Nanobody design against a bacterial SnoaL-like domain-containing protein

The target is a SnoaL-like domain-containing protein from bacteria: MTETTTSQTDHPALIASRASQSAASGKRKEEWLNLFAEDGWVEDPVGPSGFDPEGKGHHGREAISKFYDMTIANTDSLEFIIDDQLQCGQEVVNIGRIRTVMAGAQIDAEGVFVYRVNDEGKLQSLRAFWEVERAMKTLVKL

The starting nanobody, numbered sequentially rather than by an antibody scheme: EVQLVESGGGVVQPGGSLRLSCVASRIGFLSYLTAWYRQTPGNQRDWLATITKSGETHYADSVKGRFTVSRDNAKNTVYLQMNSLRPEDTALYYCRDFGTPYWGQGTLVTVSS

In silico complex, binder last:
Amino acid sequence: MTETTTSQTDHPALIASRASQSAASGKRKEEWLNLFAEDGWVEDPVGPSGFDPEGKGHHGREAISKFYDMTIANTDSLEFIIDDQLQCGQEVVNIGRIRTVMAGAQIDAEGVFVYRVNDEGKLQSLRAFWEVERAMKTLVKL
Amino acid sequence: EVQLVESGGGVVQPGGSLRLSCVASRIGFLSYLTAWYRQTPGNQRDWLATITKSGETHYADSVKGRFTVSRDNAKNTVYLQMNSLRPEDTALYYCRDFGTPYWGQGTLVTVSS
């Protein structure tokens, strides 16, 4: 078995994005939080929403931890489906969907997911571009 | 900020009925998918029932046939009608909405003689 889904030639943003997806889908909270810079942030979805009423993002370890507890922790499962991927500068852009199972339903958040790293390879930001109403149209009862 | 507030809990005897309410605090906000859960001490929250904005419902096997979820969009309210209550239904009951994934305080239901 190849030891890694990452290689030493992969950009740090690719490495961080894969680690984020693995830790989130595996419900490994402390591992996931440790991927972020101390002043890092999450916007998921980007802009004002019920997840983030003011649309300012979840900044710092405490806010990111609360985001995890209110979202990722309350899912039955998460699957990251990547249809295309671009690596530019210090960022990776994933085009696809996050498939969530919860509350007896499957919902796909189709969109664009951007991971930015700092010079230390820590996530400076995770910005997820998806629309709640659009995701709800994908609902499948289980 | 939007909050969901649970109410309607209380003490009932086995076989009794109770109707819980889940009210959104923000005028005109309607959930896309609202779910009821319950929690006993030391355990994870258990999913019970789900209702969509259009009124489609889905139930966990443990409550199917006894519990009915419904909504009144004009009142910004989702209900859980609980019939044929059993002592094992004793729990703290919560509602949660997909679009505003916050937990409220819950409402306590105690089923005992």

All structures and binding effects described here are model predictions, and none is an experimental measurement.

The first round makes the change G99I in the binder's CDR3, where Gly99 forms a backbone-to-backbone hydrogen bond with target Gly50. The variant scores below the starting design, which remains the running best. The model cannot place it with confidence, so its contacts are unknown. Isoleucine branches close to the backbone and may restrict the shape of the loop.

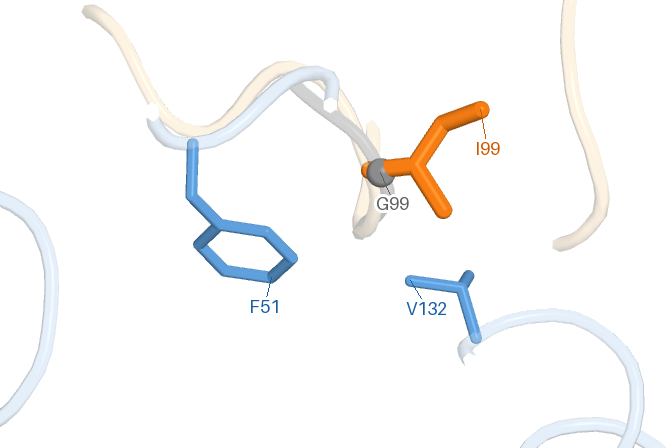
G99I near target Phe51 and Val132, with the old side chain in gray, the new one in orange and target residues in blue. Throughout, dashed lines are the polar contacts of just the one model drawn; the description keeps to bonds found in a majority of the models.

Round 2 tries P101G, replacing a CDR3 proline that rests against target Phe51. It scores far below the running best and is dropped. No reliable pose emerges, but glycine plausibly costs both a nonpolar contact and the stiffness that proline gives a loop.

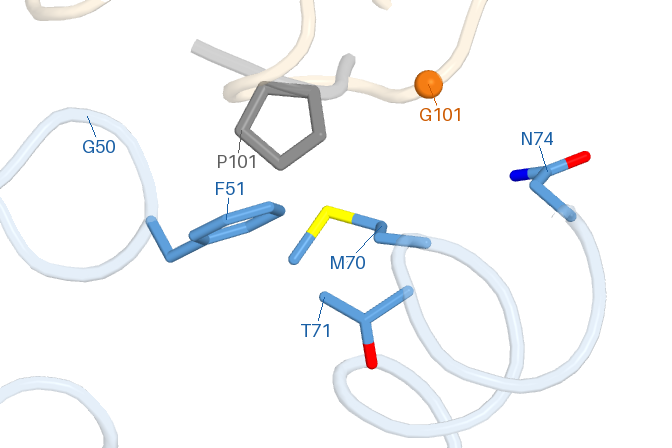
P101G with target Gly50, Phe51, Met70, Thr71 and Asn74.

Round 3 moves to CDR2 with H58F. Binder His58 lies against target Gly104 and Lys141 and hydrogen-bonds to the backbone of Leu142. By the model, the variant is far more likely to bind, and it becomes the running best. Phe58 keeps the Gly104 and Lys141 contacts and adds target Ala105. The bond to Leu142 is gone, as is the one between binder Gly99 and target Gly50, so a nonpolar ring seems to suit this patch well enough to outweigh both losses.

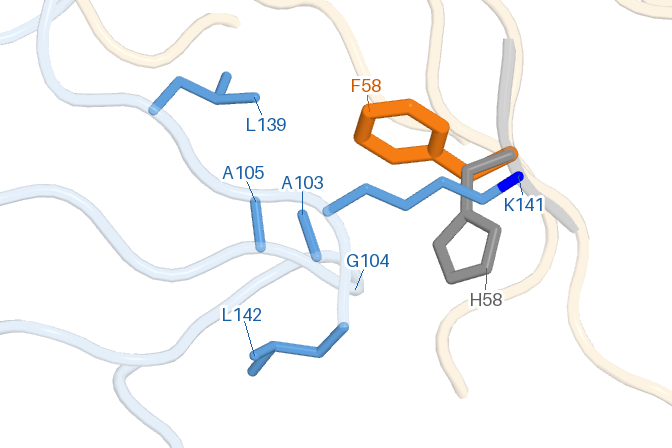
H58F among target Gly104, Ala105, Leu139, Lys141 and Leu142.

In round 4, L33Y alters a CDR1 leucine that touches target Met136 and Leu139. The result scores far below the running best, and leucine stays. Tyr33 retains both contacts and reaches target Ile107, but binder Phe98 loses target Val132. The larger, more polar side chain may crowd this hydrophobic patch and displace CDR3.

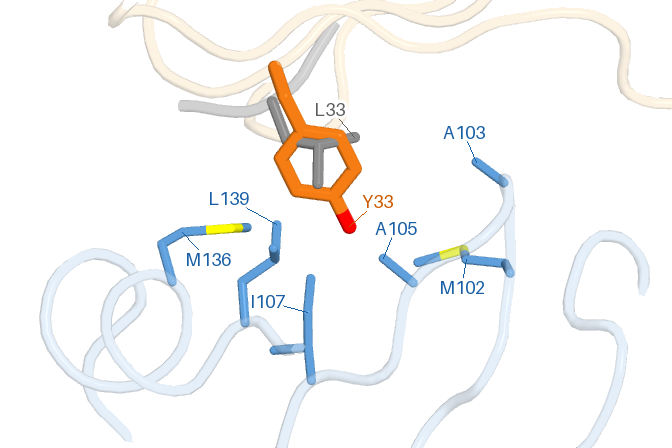
L33Y beside target Ile107, Met136 and Leu139.

Round 5 tests A35V in CDR1, where the alanine only grazes target Ala103. The model finds this variant far less likely to bind, and it is set aside. Valine makes fuller contact with Ala103, while target Asn74 loses its contact with binder Arg96 and its hydrogen bond with binder Trp103. The added bulk probably shifts how the nanobody sits.

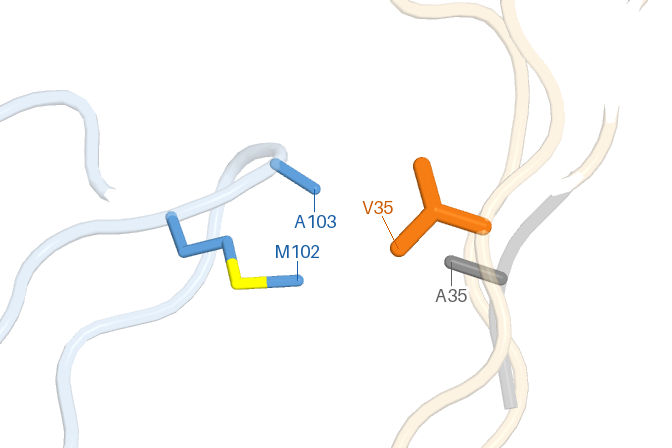
A35V next to target Met102 and Ala103.

Round 6 returns to CDR3 with G99F. In the running best, Gly99 only brushes target Gly50 and Phe51. The variant scores above that design and replaces it, carrying H58F along. Phe99 meets target Phe51, Trp130, Val132, Ala135 and Met136. Binder Tyr32 gains a hydrogen bond to target Glu133, while binder Phe98 gives up Val132 and Met136. The new ring likely fills a hydrophobic hollow that glycine leaves partly empty.

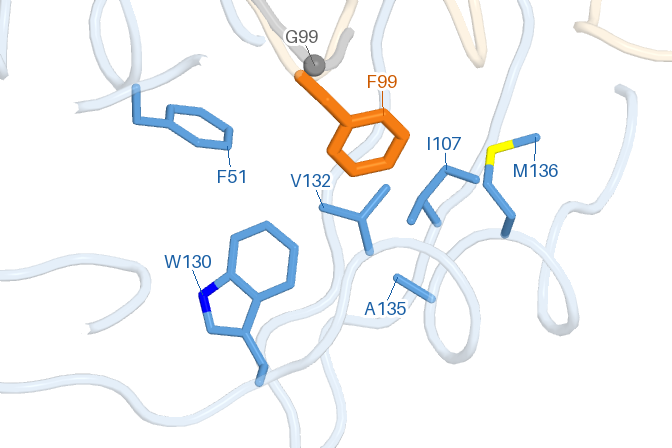
G99F among target Phe51, Trp130, Val132, Ala135 and Met136.

Round 7 makes E56T in CDR2, where Glu56 lies against target Lys141 and forms a salt bridge with it. This scores far below the running best and is not kept. The variant's pose is uncertain, but a short, neutral threonine cannot pair with the lysine's positive charge, which may explain the drop.

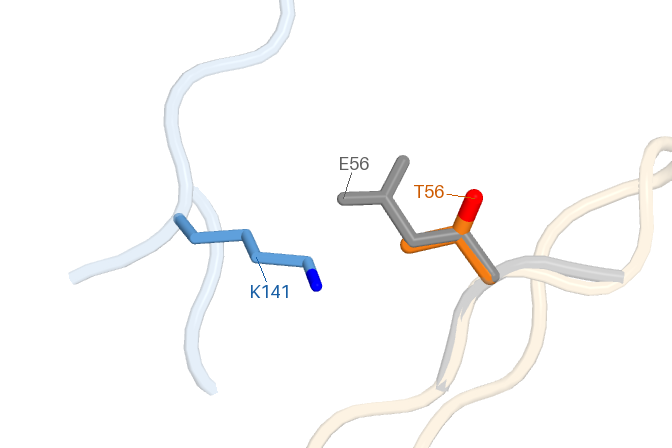
E56T near target Lys141, with the variant laid onto the earlier design's pose.

In round 8, S31L replaces a CDR1 serine that has no consistent contact with the target. The variant is more likely to bind, by the model, and becomes the running best. Leu31 has no consistent contact either, although binder Phe29 now touches target Pro53. An indirect effect on the shape of CDR1 is possible, but the contacts do not establish the cause.

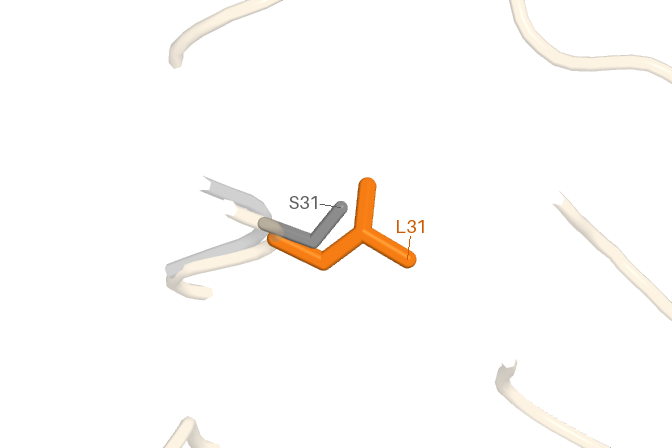
S31L, with no target residue close enough to be drawn.

Round 9 tries F99L at the CDR3 ring that contacts target Phe51, Trp130, Val132, Ala135 and Met136. It scores far below the running best, so Phe99 stays. Leucine reaches only Phe51 and Val132. Binder Phe98 picks up target Phe51, but binder Phe29 loses target Gly50 and Pro53, and binder Leu33 loses target Ile107. Hydrophobicity alone appears insufficient here without the reach and flat face of a ring.

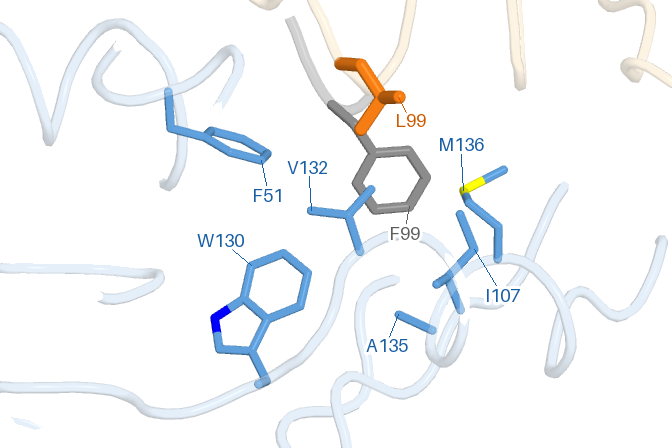
F99L among target Phe51, Trp130, Val132, Ala135 and Met136.

Round 10 changes the same phenylalanine, in the same nonpolar surroundings, with F99E. The variant scores below the running best and is dropped. Glu99 touches target Gly50, Phe51 and Val132 and hydrogen-bonds to the Gly50 backbone, while binder Phe98 gains target Phe51, Trp130 and Val132. Binder Phe29 again loses its contacts, and binder Tyr32 loses its bond to target Glu133. A charge probably suits this hollow poorly, though the new bond and the Phe98 contacts may explain why the penalty is smaller than with leucine.

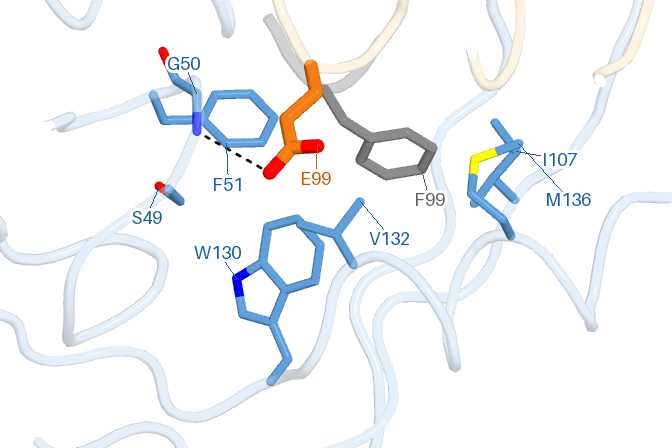
F99E with target Gly50, Phe51, Trp130, Val132 and Met136.

Round 11 tests R96H in CDR3. Arg96 hydrogen-bonds to the backbone of target Met70 and lies against Asn74. By the model, the variant is far less likely to bind, and arginine is retained. His96 touches target Met102 instead. Binder Thr52 gains a contact with target Met136, and binder Tyr102 loses its bond to the backbone of target Phe51. Histidine is presumably too short to reach arginine's partners.

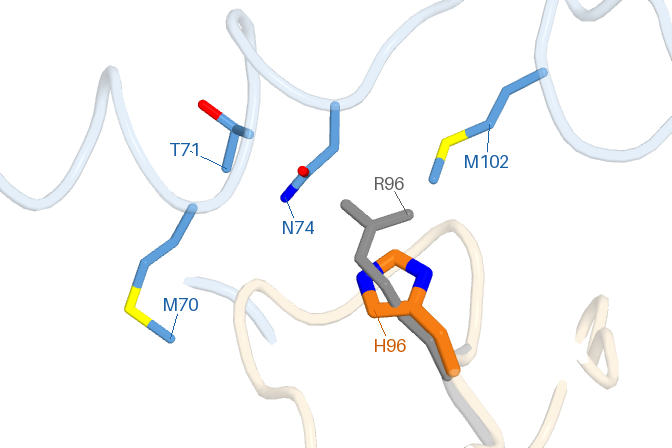
R96H with target Met70, Thr71, Asn74 and Met102.

In round 12, F29Y adds a hydroxyl to a CDR1 ring that sits against target Gly50 and Pro53. The variant scores about level with the running best, which keeps Phe29. Tyr29 touches only Gly50, and binder Phe58 loses a contact it has by now made with target Leu139. Those particular contacts may contribute little.

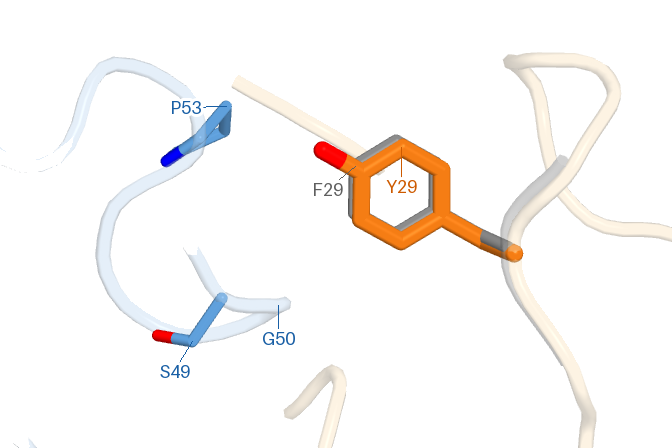
F29Y beside target Ser49, Gly50 and Pro53.

Round 13 makes T50P in CDR2, where binder Thr50 hydrogen-bonds to the backbone of target Ala103. It scores far below the running best and is discarded. The model gives no dependable pose. Proline lacks both the hydroxyl and a backbone NH, so it probably removes that bond and may also distort the nanobody's strand.

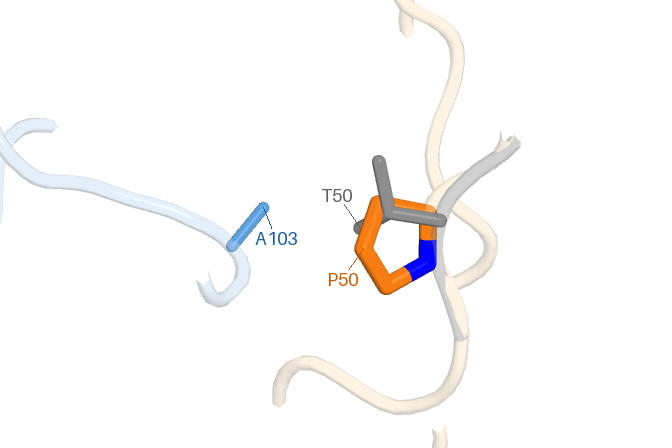
T50P near target Ala103, with the variant laid onto the earlier design's pose.

Round 14 tries Y102I in CDR3. Tyr102 hydrogen-bonds to the backbone of target Phe51 and leans on Met70. The model rates the variant about as likely to bind as the running best, which is left unchanged. Ile102 lacks the bond and only skims Met70, so the contacts do not explain why the change is tolerated.

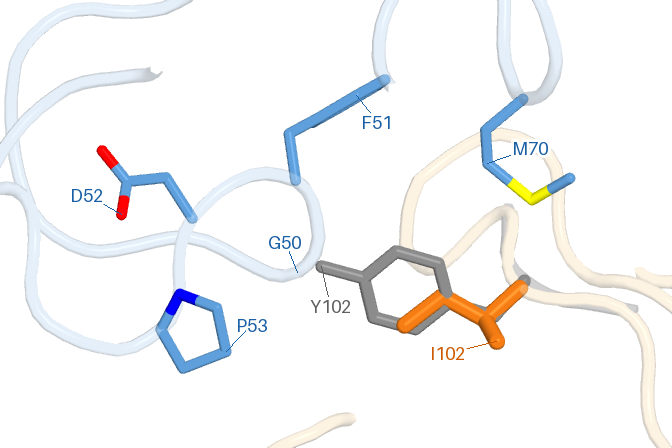
Y102I with target Phe51, Pro53 and Met70.

Round 15 tests F58G at the CDR2 ring that covers target Gly104, Ala105, Leu139 and Lys141. The variant scores far below the running best, and Phe58 stays. Its placement is uncertain, but glycine has no side chain to cover this patch. Together with the histidine comparison, this suggests a preference for a large nonpolar surface.

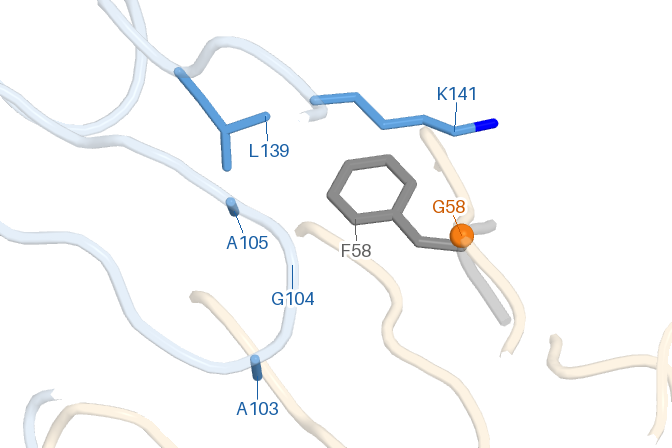
F58G among target Gly104, Ala105, Leu139 and Lys141.

The best design overall carries S31L/H58F/G99F. It scores far above the starting nanobody, and its interface is predicted with confidence.

Its sequence: EVQLVESGGGVVQPGGSLRLSCVASRIGFLLYLTAWYRQTPGNQRDWLATITKSGETFYADSVKGRFTVSRDNAKNTVYLQMNSLRPEDTALYYCRDFFTPYWGQGTLVTVSS

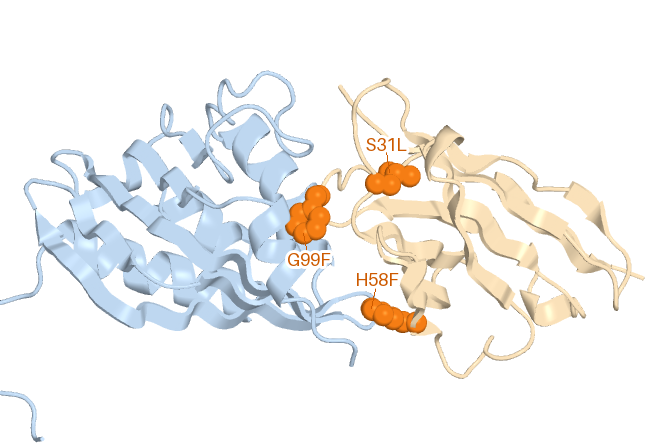
The whole final complex, with the target in pale blue, the binder in pale orange and side chains that differ from the start as orange spheres.

Against this target, the predictions favor nonpolar aromatic rings at two binder positions: Phe58 over target Gly104, Ala105, Leu139 and Lys141, and Phe99 between target Phe51, Trp130 and the helix bearing Val132 to Met136. They also favor keeping specific polar partners: binder Glu56 for target Lys141, binder Thr50 for the target's Ala103 backbone, and the long binder Arg96 for its Met70 backbone. Proline is preferred to glycine at binder position 101, and leucine at 31 helps without steadily touching the target. Binder positions 29 and 102 tolerate the one alternative tried at each.

The predictions argue against extra bulk at binder Leu33 and Ala35, where a local gain in contact comes with losses elsewhere. They also disfavor isoleucine, leucine or glutamate at 99, removing the ring at 58, proline at 50, and shorter replacements for the charged side chains at 56 and 96.